# Designing a nanobody against an HxlR-type helix-turn-helix protein

The target is a bacterial HTH hxlR-type domain-containing protein, or possibly one domain of it: MLSRVGDKWSVFVIMMLGDGPKRFNELKRMINGISQRMLTLTLRGLERDGLVTRTIFPTIPPRVDYELTDLGRGLSRPVEALGKWAMEHLAQIEAARTRFDKRGEN

The starting binder is a nanobody (VHH): DVQLVESGGGLVQPGGSLRLSCAASESISSYKSMAWYRQGPGEQRELVAVILYYGFPTYADSVKGRFTISRDNAKNMVYLLMSNLRPEDTAVYYCNRVDREPWGQGTQVTVSS

Predicted starting complex, target first:
């Protein structure tokens, strides 16, 4: 479980599903830099853990939606809190990195 | 339900900048994501940028490093700052929640010398 929340691709998928169901290609477009293979593996892992569900609608062509389960929605709240904290403190973190890389210069 | 009014488009030379605005008719603070899309002549609407309610942005590869999405939940506004514009950025730009209806009328951006 903790390895799942430490995986950035899984975190991004959980965040992007926070607004409701998405199709595979929507998620791929929303998550910059993810390959099709990596998104497939990530969704499969989330489904296996019971965090995401896949619903197939019998349309032509078939429509497949990915959605957070109740367990996944429960996880999305702490995930979003971590993201919010990171964005609120990004400037401070980047300043600290710069000072460290200069080995105390400033 | 929610009405979205895009503005700020216009004619600009290559390399120029524009700032697009999206005004929502009601509070957007409960929307976890807002996005900008664009649709060029004869093309399908494509996702350009997404921003989460806490400010985390993502971008299509074609605009990364040139465009900046932001949101002001208190003012019910979403913005797209476009820099170093290219002719291929010519399109009608729309804001919305990701893949939701209704769509606004959009704002035309034309990049031409």
């Amino acid at each position: 479980m903790l390895s799942r929340v430490g995986d950035k691709w899984s975190v991004f998928v959980i965040m992007m599903l926070g607004d409701g169901p998405k199709r595979f290609n929507e998620l791929k477009r929303m998550i910059n830099g993810i390959s099709q293979r990596m998104l497939t593996l990530t969704l499969r892992g989330l489904e296996r853990d019971g965090l995401v569900t896949r619903t197939i609608f019998p349309t032509i062509p078939p429509r497949v939606d990915y959605e957070l389960t109740d367990l996944g929605r429960g996880l999305s709240r702490p995930v979003e809190a971590l993201g919010k904290w990171a964005m609120e403190h990004l400037a401070q973190i980047e300043a600290a990195r710069t000072r460290f890389d200069k080995r105390g210069e400033n | 339900d929610v009405q979205l009014v895009e503005s700020g488009g216009g004619l600009v030379q290559p390399g120029g900048s524009l700032r697009l605005s999206c005004a929502a008719s009601e509070s957007i603070s409960s929307y976890k994501s807002m996005a900008w899309y664009r649709q060029g002549p004869g093309e399908q609407r494509e996702l350009v940028a997404v921003i989460l309610y806490y400010g985390f942005p993502t971008y299509a590869d074609s605009v990364k490093g040139r465009f900046t999405i932001s949101r002001d939940n208190a003012k019910n506004m979403v913005y797209l700052l476009m820099s170093n514009l290219r002719p291929e950025d010519t399109a009608v730009y729309y804001c919305n929640r990701v893949d939701r209806e209704p769509w606004g009328q959009g704002t035309q951006v034309t990049v031409s010398s």

The site on the target comprises F12, M15, M16, G18, E26, R29, M30, E80, G83, K84 and M87 in helices, and D19, P21, K22 and N32 in loops. Nanobody residues are numbered sequentially, not by an antibody scheme.

All structures, and the effect of every mutation, come from computational prediction rather than measurement. Each design is made from, and compared with, the best one so far, called the incumbent. Mutations always refer to the binder.

## CDR2 and its neighbouring loops

The model suggests that L52F/Y54R/G55Q leaves affinity for the target lower than before. These mutations add bulk and a positive charge to CDR2. Neither the starting binder nor the variant has a reliable pose, so contacts cannot explain the decline.

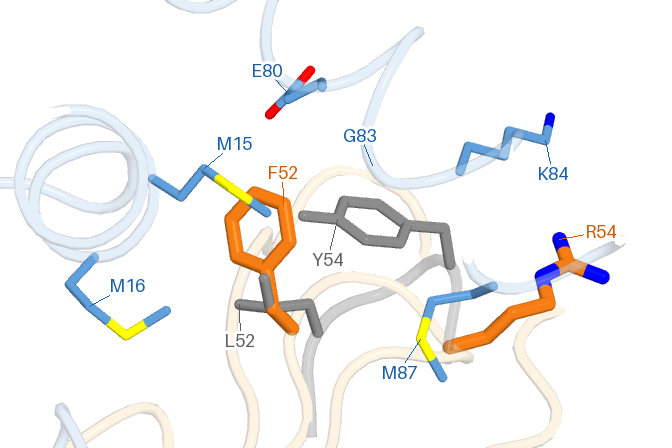
L52F and Y54R are shown with target M15, M16, E80 and M87, with old side chains gray, new ones orange and target residues blue. The close-ups each come from a single predicted structure, whose polar contacts are dashed; the description keeps to bonds found in a majority of the models.

Carrying Y59K/D99L, the nanobody is predicted to be a weaker binder than the incumbent. CDR2 gains a positive charge and CDR3 loses a negative one, but the placement on the target stays uncertain.

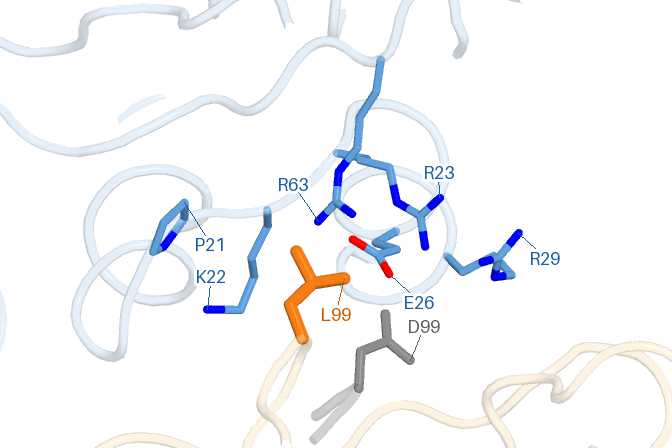
D99L is shown with target K22, R23, E26 and R29.

The S33Y/Y54D variant is predicted to bind less strongly than the incumbent. It adds an aromatic ring to CDR1 and trades one in CDR2 for a carboxylate, again without a trustworthy pose to interpret.

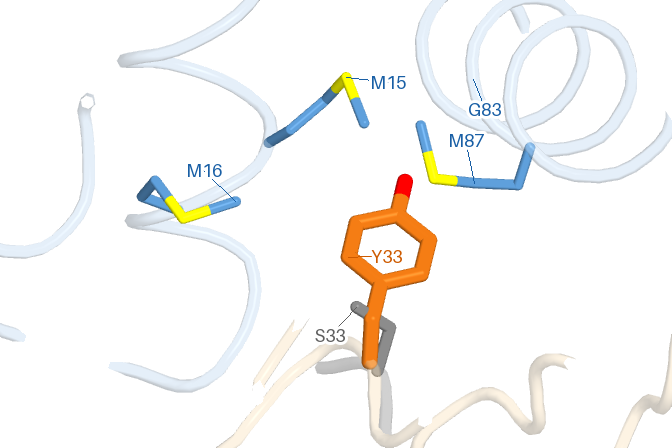
S33Y is shown with target M15, M16, G83 and M87, with the old binder laid onto the new pose.

With P57A, predicted affinity holds about steady. Alanine should loosen the CDR2 backbone, but no defined interface emerges, and the mutation is not kept.

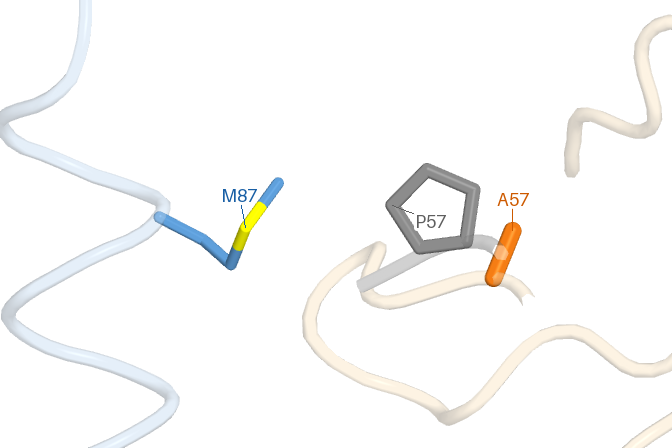
P57A is shown with target M87.

## Positions across the three CDRs

The expected effect of Y54Q/D99Y/R100K on affinity is detrimental. CDR2 loses a ring, while CDR3 gains one and exchanges one basic residue for another. The pose remains unresolved, and so does the cause.

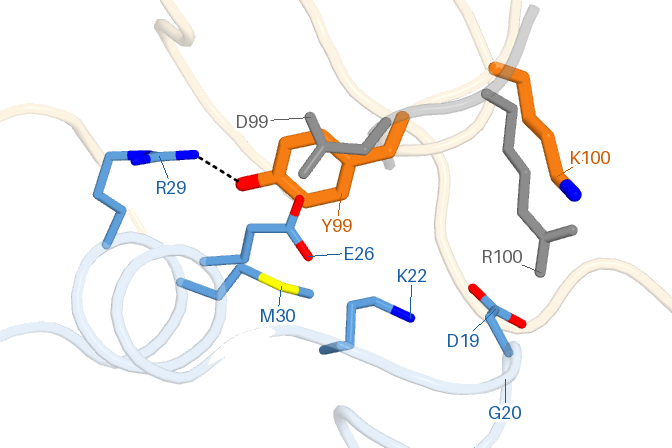
D99Y and R100K are shown with target D19, K22, E26, R29 and M30.

The model suggests that S33P/F56S/R97K lowers affinity. It constrains CDR1, removes an aromatic side chain from CDR2 and shortens a basic one in CDR3. No dependable contacts show which change matters.

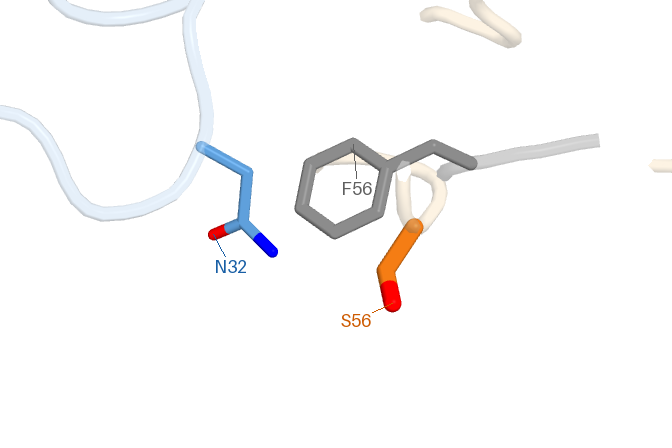
F56S is shown with target N32, with the old binder laid onto the new pose.

Carrying Y59E/D99G, the nanobody is probably a weaker binder, according to the model. An acidic group effectively moves from CDR3 to CDR2, with no credible pose to explain the result. The starting sequence remains the incumbent.

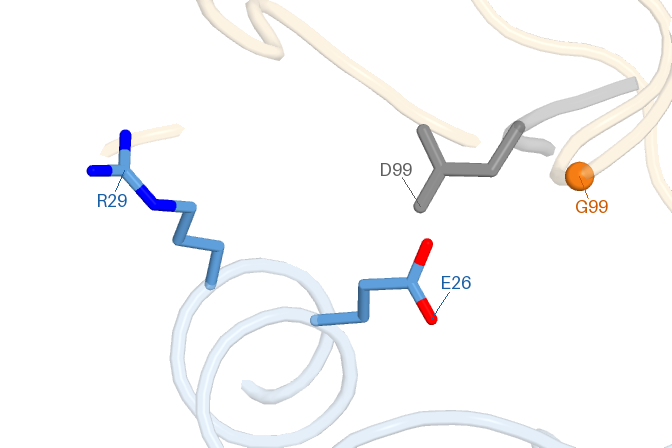
D99G is shown with target E26 and R29.

The Y31R variant is predicted to bind far more strongly and becomes the incumbent. The binder now has a well-defined pose, although R31 in CDR1 only grazes target D19. So slight a contact does not account for the gain. A positive charge may suit a site bearing the acidic D19 and E80, but this is an inference.

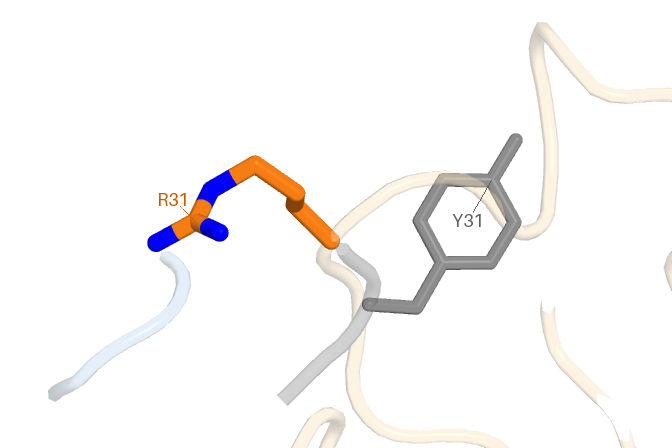
Y31R is shown with no target residue close enough to be drawn.

With R31S/G55P, predicted affinity falls sharply, and the defined pose is lost. The design removes the arginine beside target D19 and stiffens CDR2 where G55 brushes target M87. Undoing the arginine is a plausible cause, but the proline could also contribute.

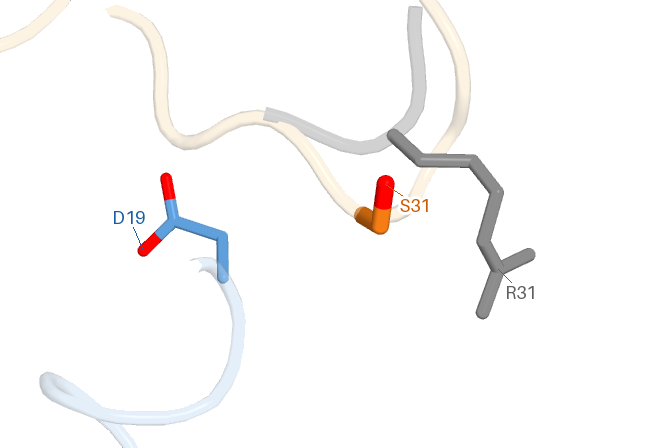
R31S is shown with target D19, with the variant laid onto the earlier design's pose.

## The surface around target D19 and M87

The expected effect of S33I/Y54F on affinity is beneficial, and both mutations are carried forward. Binder I33 keeps the backbone hydrogen bond that serine made to target D19 and adds packing against M16, D19 and M30. A branched hydrocarbon suits those flexible, nonpolar methionines. Binder Y54 lay against target E80 and K84; without the hydroxyl, F54 also reaches G83 and M87.

The polar contacts rearrange too. Binder R97 gains a salt bridge to target D19 and a hydrogen bond to its backbone. Binder K32 loses its packing and hydrogen bond there, and binder R100 loses a salt bridge to target E26. Better nonpolar packing probably helps, though neither mutation can be credited alone.

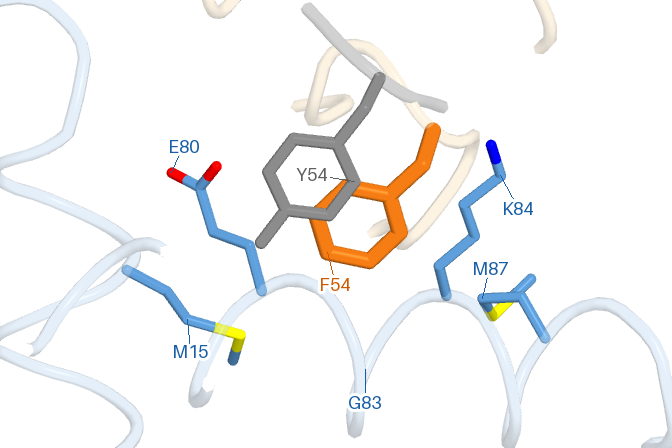
Y54F is shown with target M15, E80, G83, K84 and M87.

The model suggests that G55W leaves affinity far lower than before. Glycine sits in light contact with target M87, and with tryptophan the pose is no longer reliable. This single mutation implies that the CDR2 position has little room, or needs a backbone shape that glycine adopts most easily.

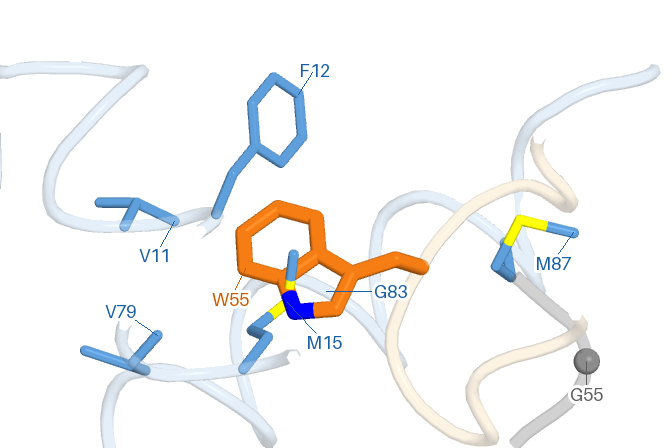
G55W is shown with target F12, M15, G83 and M87, with the variant laid onto the earlier design's pose.

Carrying L52F/Y53D/T58G, the nanobody is predicted to be a much weaker binder, with no settled pose. In the incumbent, L52 rests on target M15 and M16, Y53 hydrogen-bonds to E80, and T58 both packs against M30 and hydrogen-bonds to its backbone. Phenylalanine may crowd the methionines, aspartate may repel E80, and glycine removes the threonine side chain. Their separate costs are unknown.

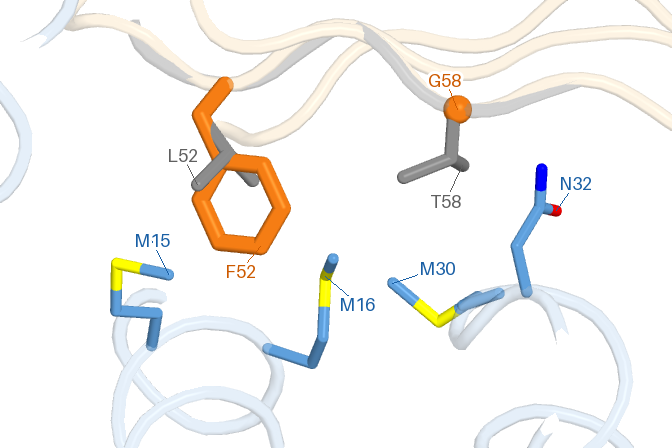
L52F and T58G are shown with target M15, M16, M30 and N32, with the variant laid onto the earlier design's pose.

## The nonpolar patch and its acidic borders

The F56R/D99E variant is predicted to bind far less strongly than the incumbent. Binder F56 covers target F12 and M87, a nonpolar surface that is probably ill suited to arginine. Binder D99 lies against the like-charged target E26, and glutamate keeps that charge. The variant has no reliable pose in which to separate these effects.

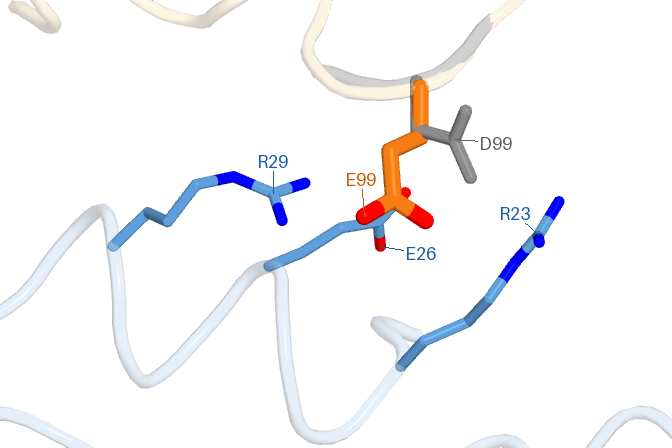
D99E is shown with target R23, E26 and R29, with the variant laid onto the earlier design's pose.

With F56P/Y59L, predicted affinity drops steeply, and the pose again becomes uncertain. Proline removes the ring from target F12 and M87 and restricts the loop. Binder Y59 hydrogen-bonds to target N32 through its backbone, which leucine could in principle also do. Suspicion therefore falls on position 56, although no design changes it alone.

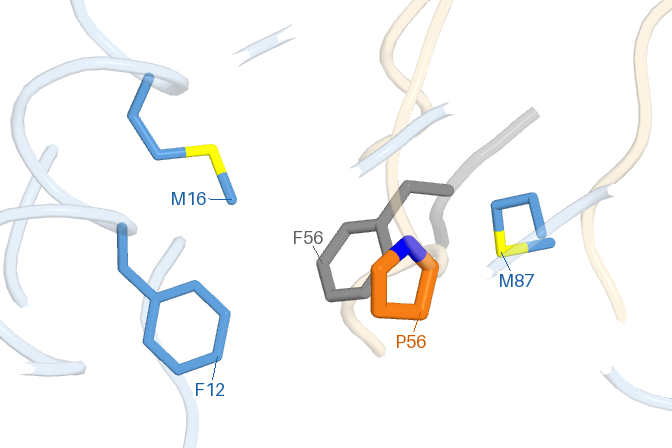
F56P is shown with target F12, M16 and M87, with the variant laid onto the earlier design's pose.

The expected effect of Y53W/D99S/R100Y on affinity is beneficial, and this design becomes the incumbent. Binder W53 retains the hydrogen bond to target E80 and adds packing against G18 and E80. Tryptophan offers both a donor and a broad ring, which can approach a glycine closely. Binder S99 replaces the like-charge encounter with target E26 by a hydrogen bond. Neither arginine nor tyrosine at binder position 100 makes a consistent contact, and binder F54 loses its packing on target M87.

The changes at 53 and 99 offer the likeliest explanation, but neither is isolated. Removing the charge at 99 is no guarantee, since the earlier combinations containing leucine, tyrosine or glycine there all did worse.

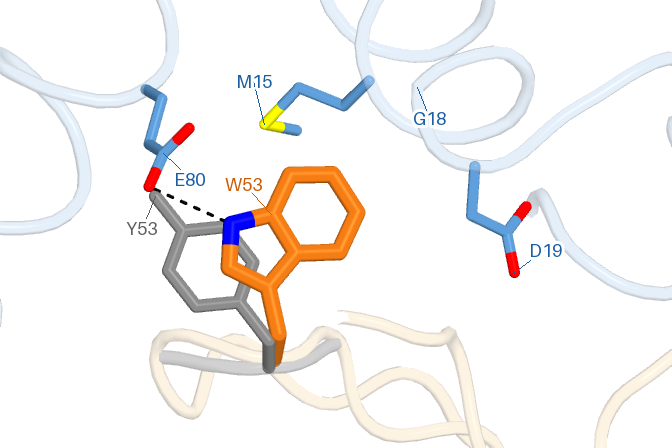
Y53W is shown with target M15, G18, D19 and E80.

The model suggests that I33K leaves affinity far lower than before, and the defined pose disappears. Isoleucine packs against target M16, D19 and M30, with its backbone hydrogen-bonded to D19. Lysine might seem a good partner for that aspartate, but it probably puts a charge between the methionines at too high a cost.

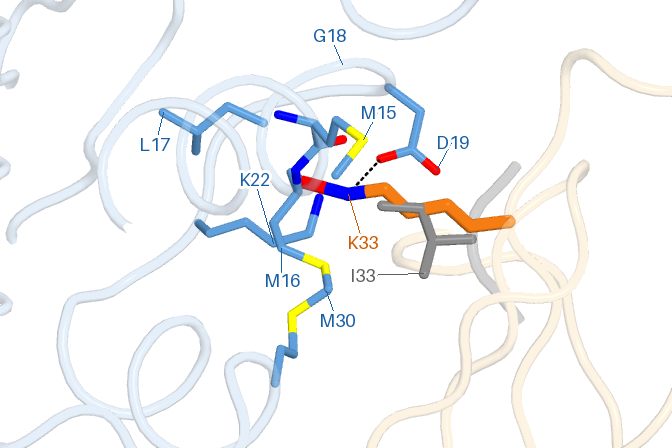
I33K is shown with target M16, D19, K22 and M30.

## The whole interface

The best design carries Y31R/S33I/Y53W/Y54F/D99S/R100Y. It has a confidently modelled interface and is predicted to bind far more strongly than the starting nanobody.

Its sequence is: DVQLVESGGGLVQPGGSLRLSCAASESISSRKIMAWYRQGPGEQRELVAVILWFGFPTYADSVKGRFTISRDNAKNMVYLLMSNLRPEDTAVYYCNRVSYEPWGQGTQVTVSS

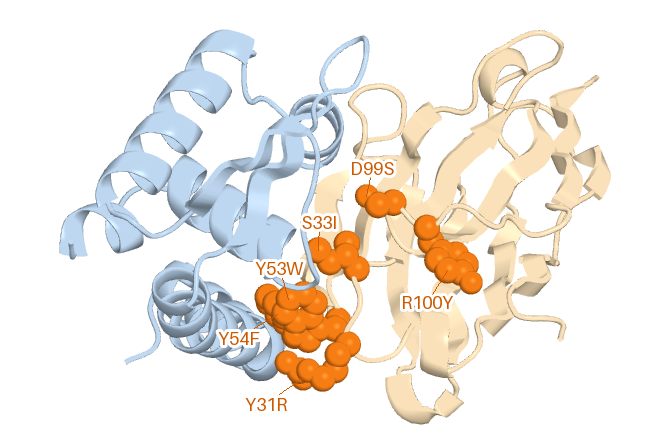
The final complex has the target in pale blue, the binder in pale orange and side chains that differ from the start as orange spheres.

The predictions favor nonpolar coverage of the target's methionine-rich surface. Binder I33 meets M16 and M30, L52 meets M15 and M16, and F56 covers F12, M15 and M87. Binder V50, V98 and framework L47 also pack around M30. Aromatic residues suit positions 53 and 54, with W53 against target G18 and E80, and F54 against E80, G83 and K84.

Around this patch, the predictions favor positive charges and hydrogen-bond donors facing the target's acids. Binder R31 forms a salt bridge with E80 in the final model, R97 pairs with D19, and W53 and S99 hydrogen-bond to E80 and E26, respectively. Further hydrogen bonds join binder T58 to the backbone of target M30, and framework D61 to target N32.

The clearest evidence comes from single mutations, which favor arginine over tyrosine at 31 and argue against lysine at 33 and tryptophan in place of G55. Less directly, the predictions favor keeping the ring at 56 and avoiding acidic side chains at 53 and 99, where they would face the target's own glutamates.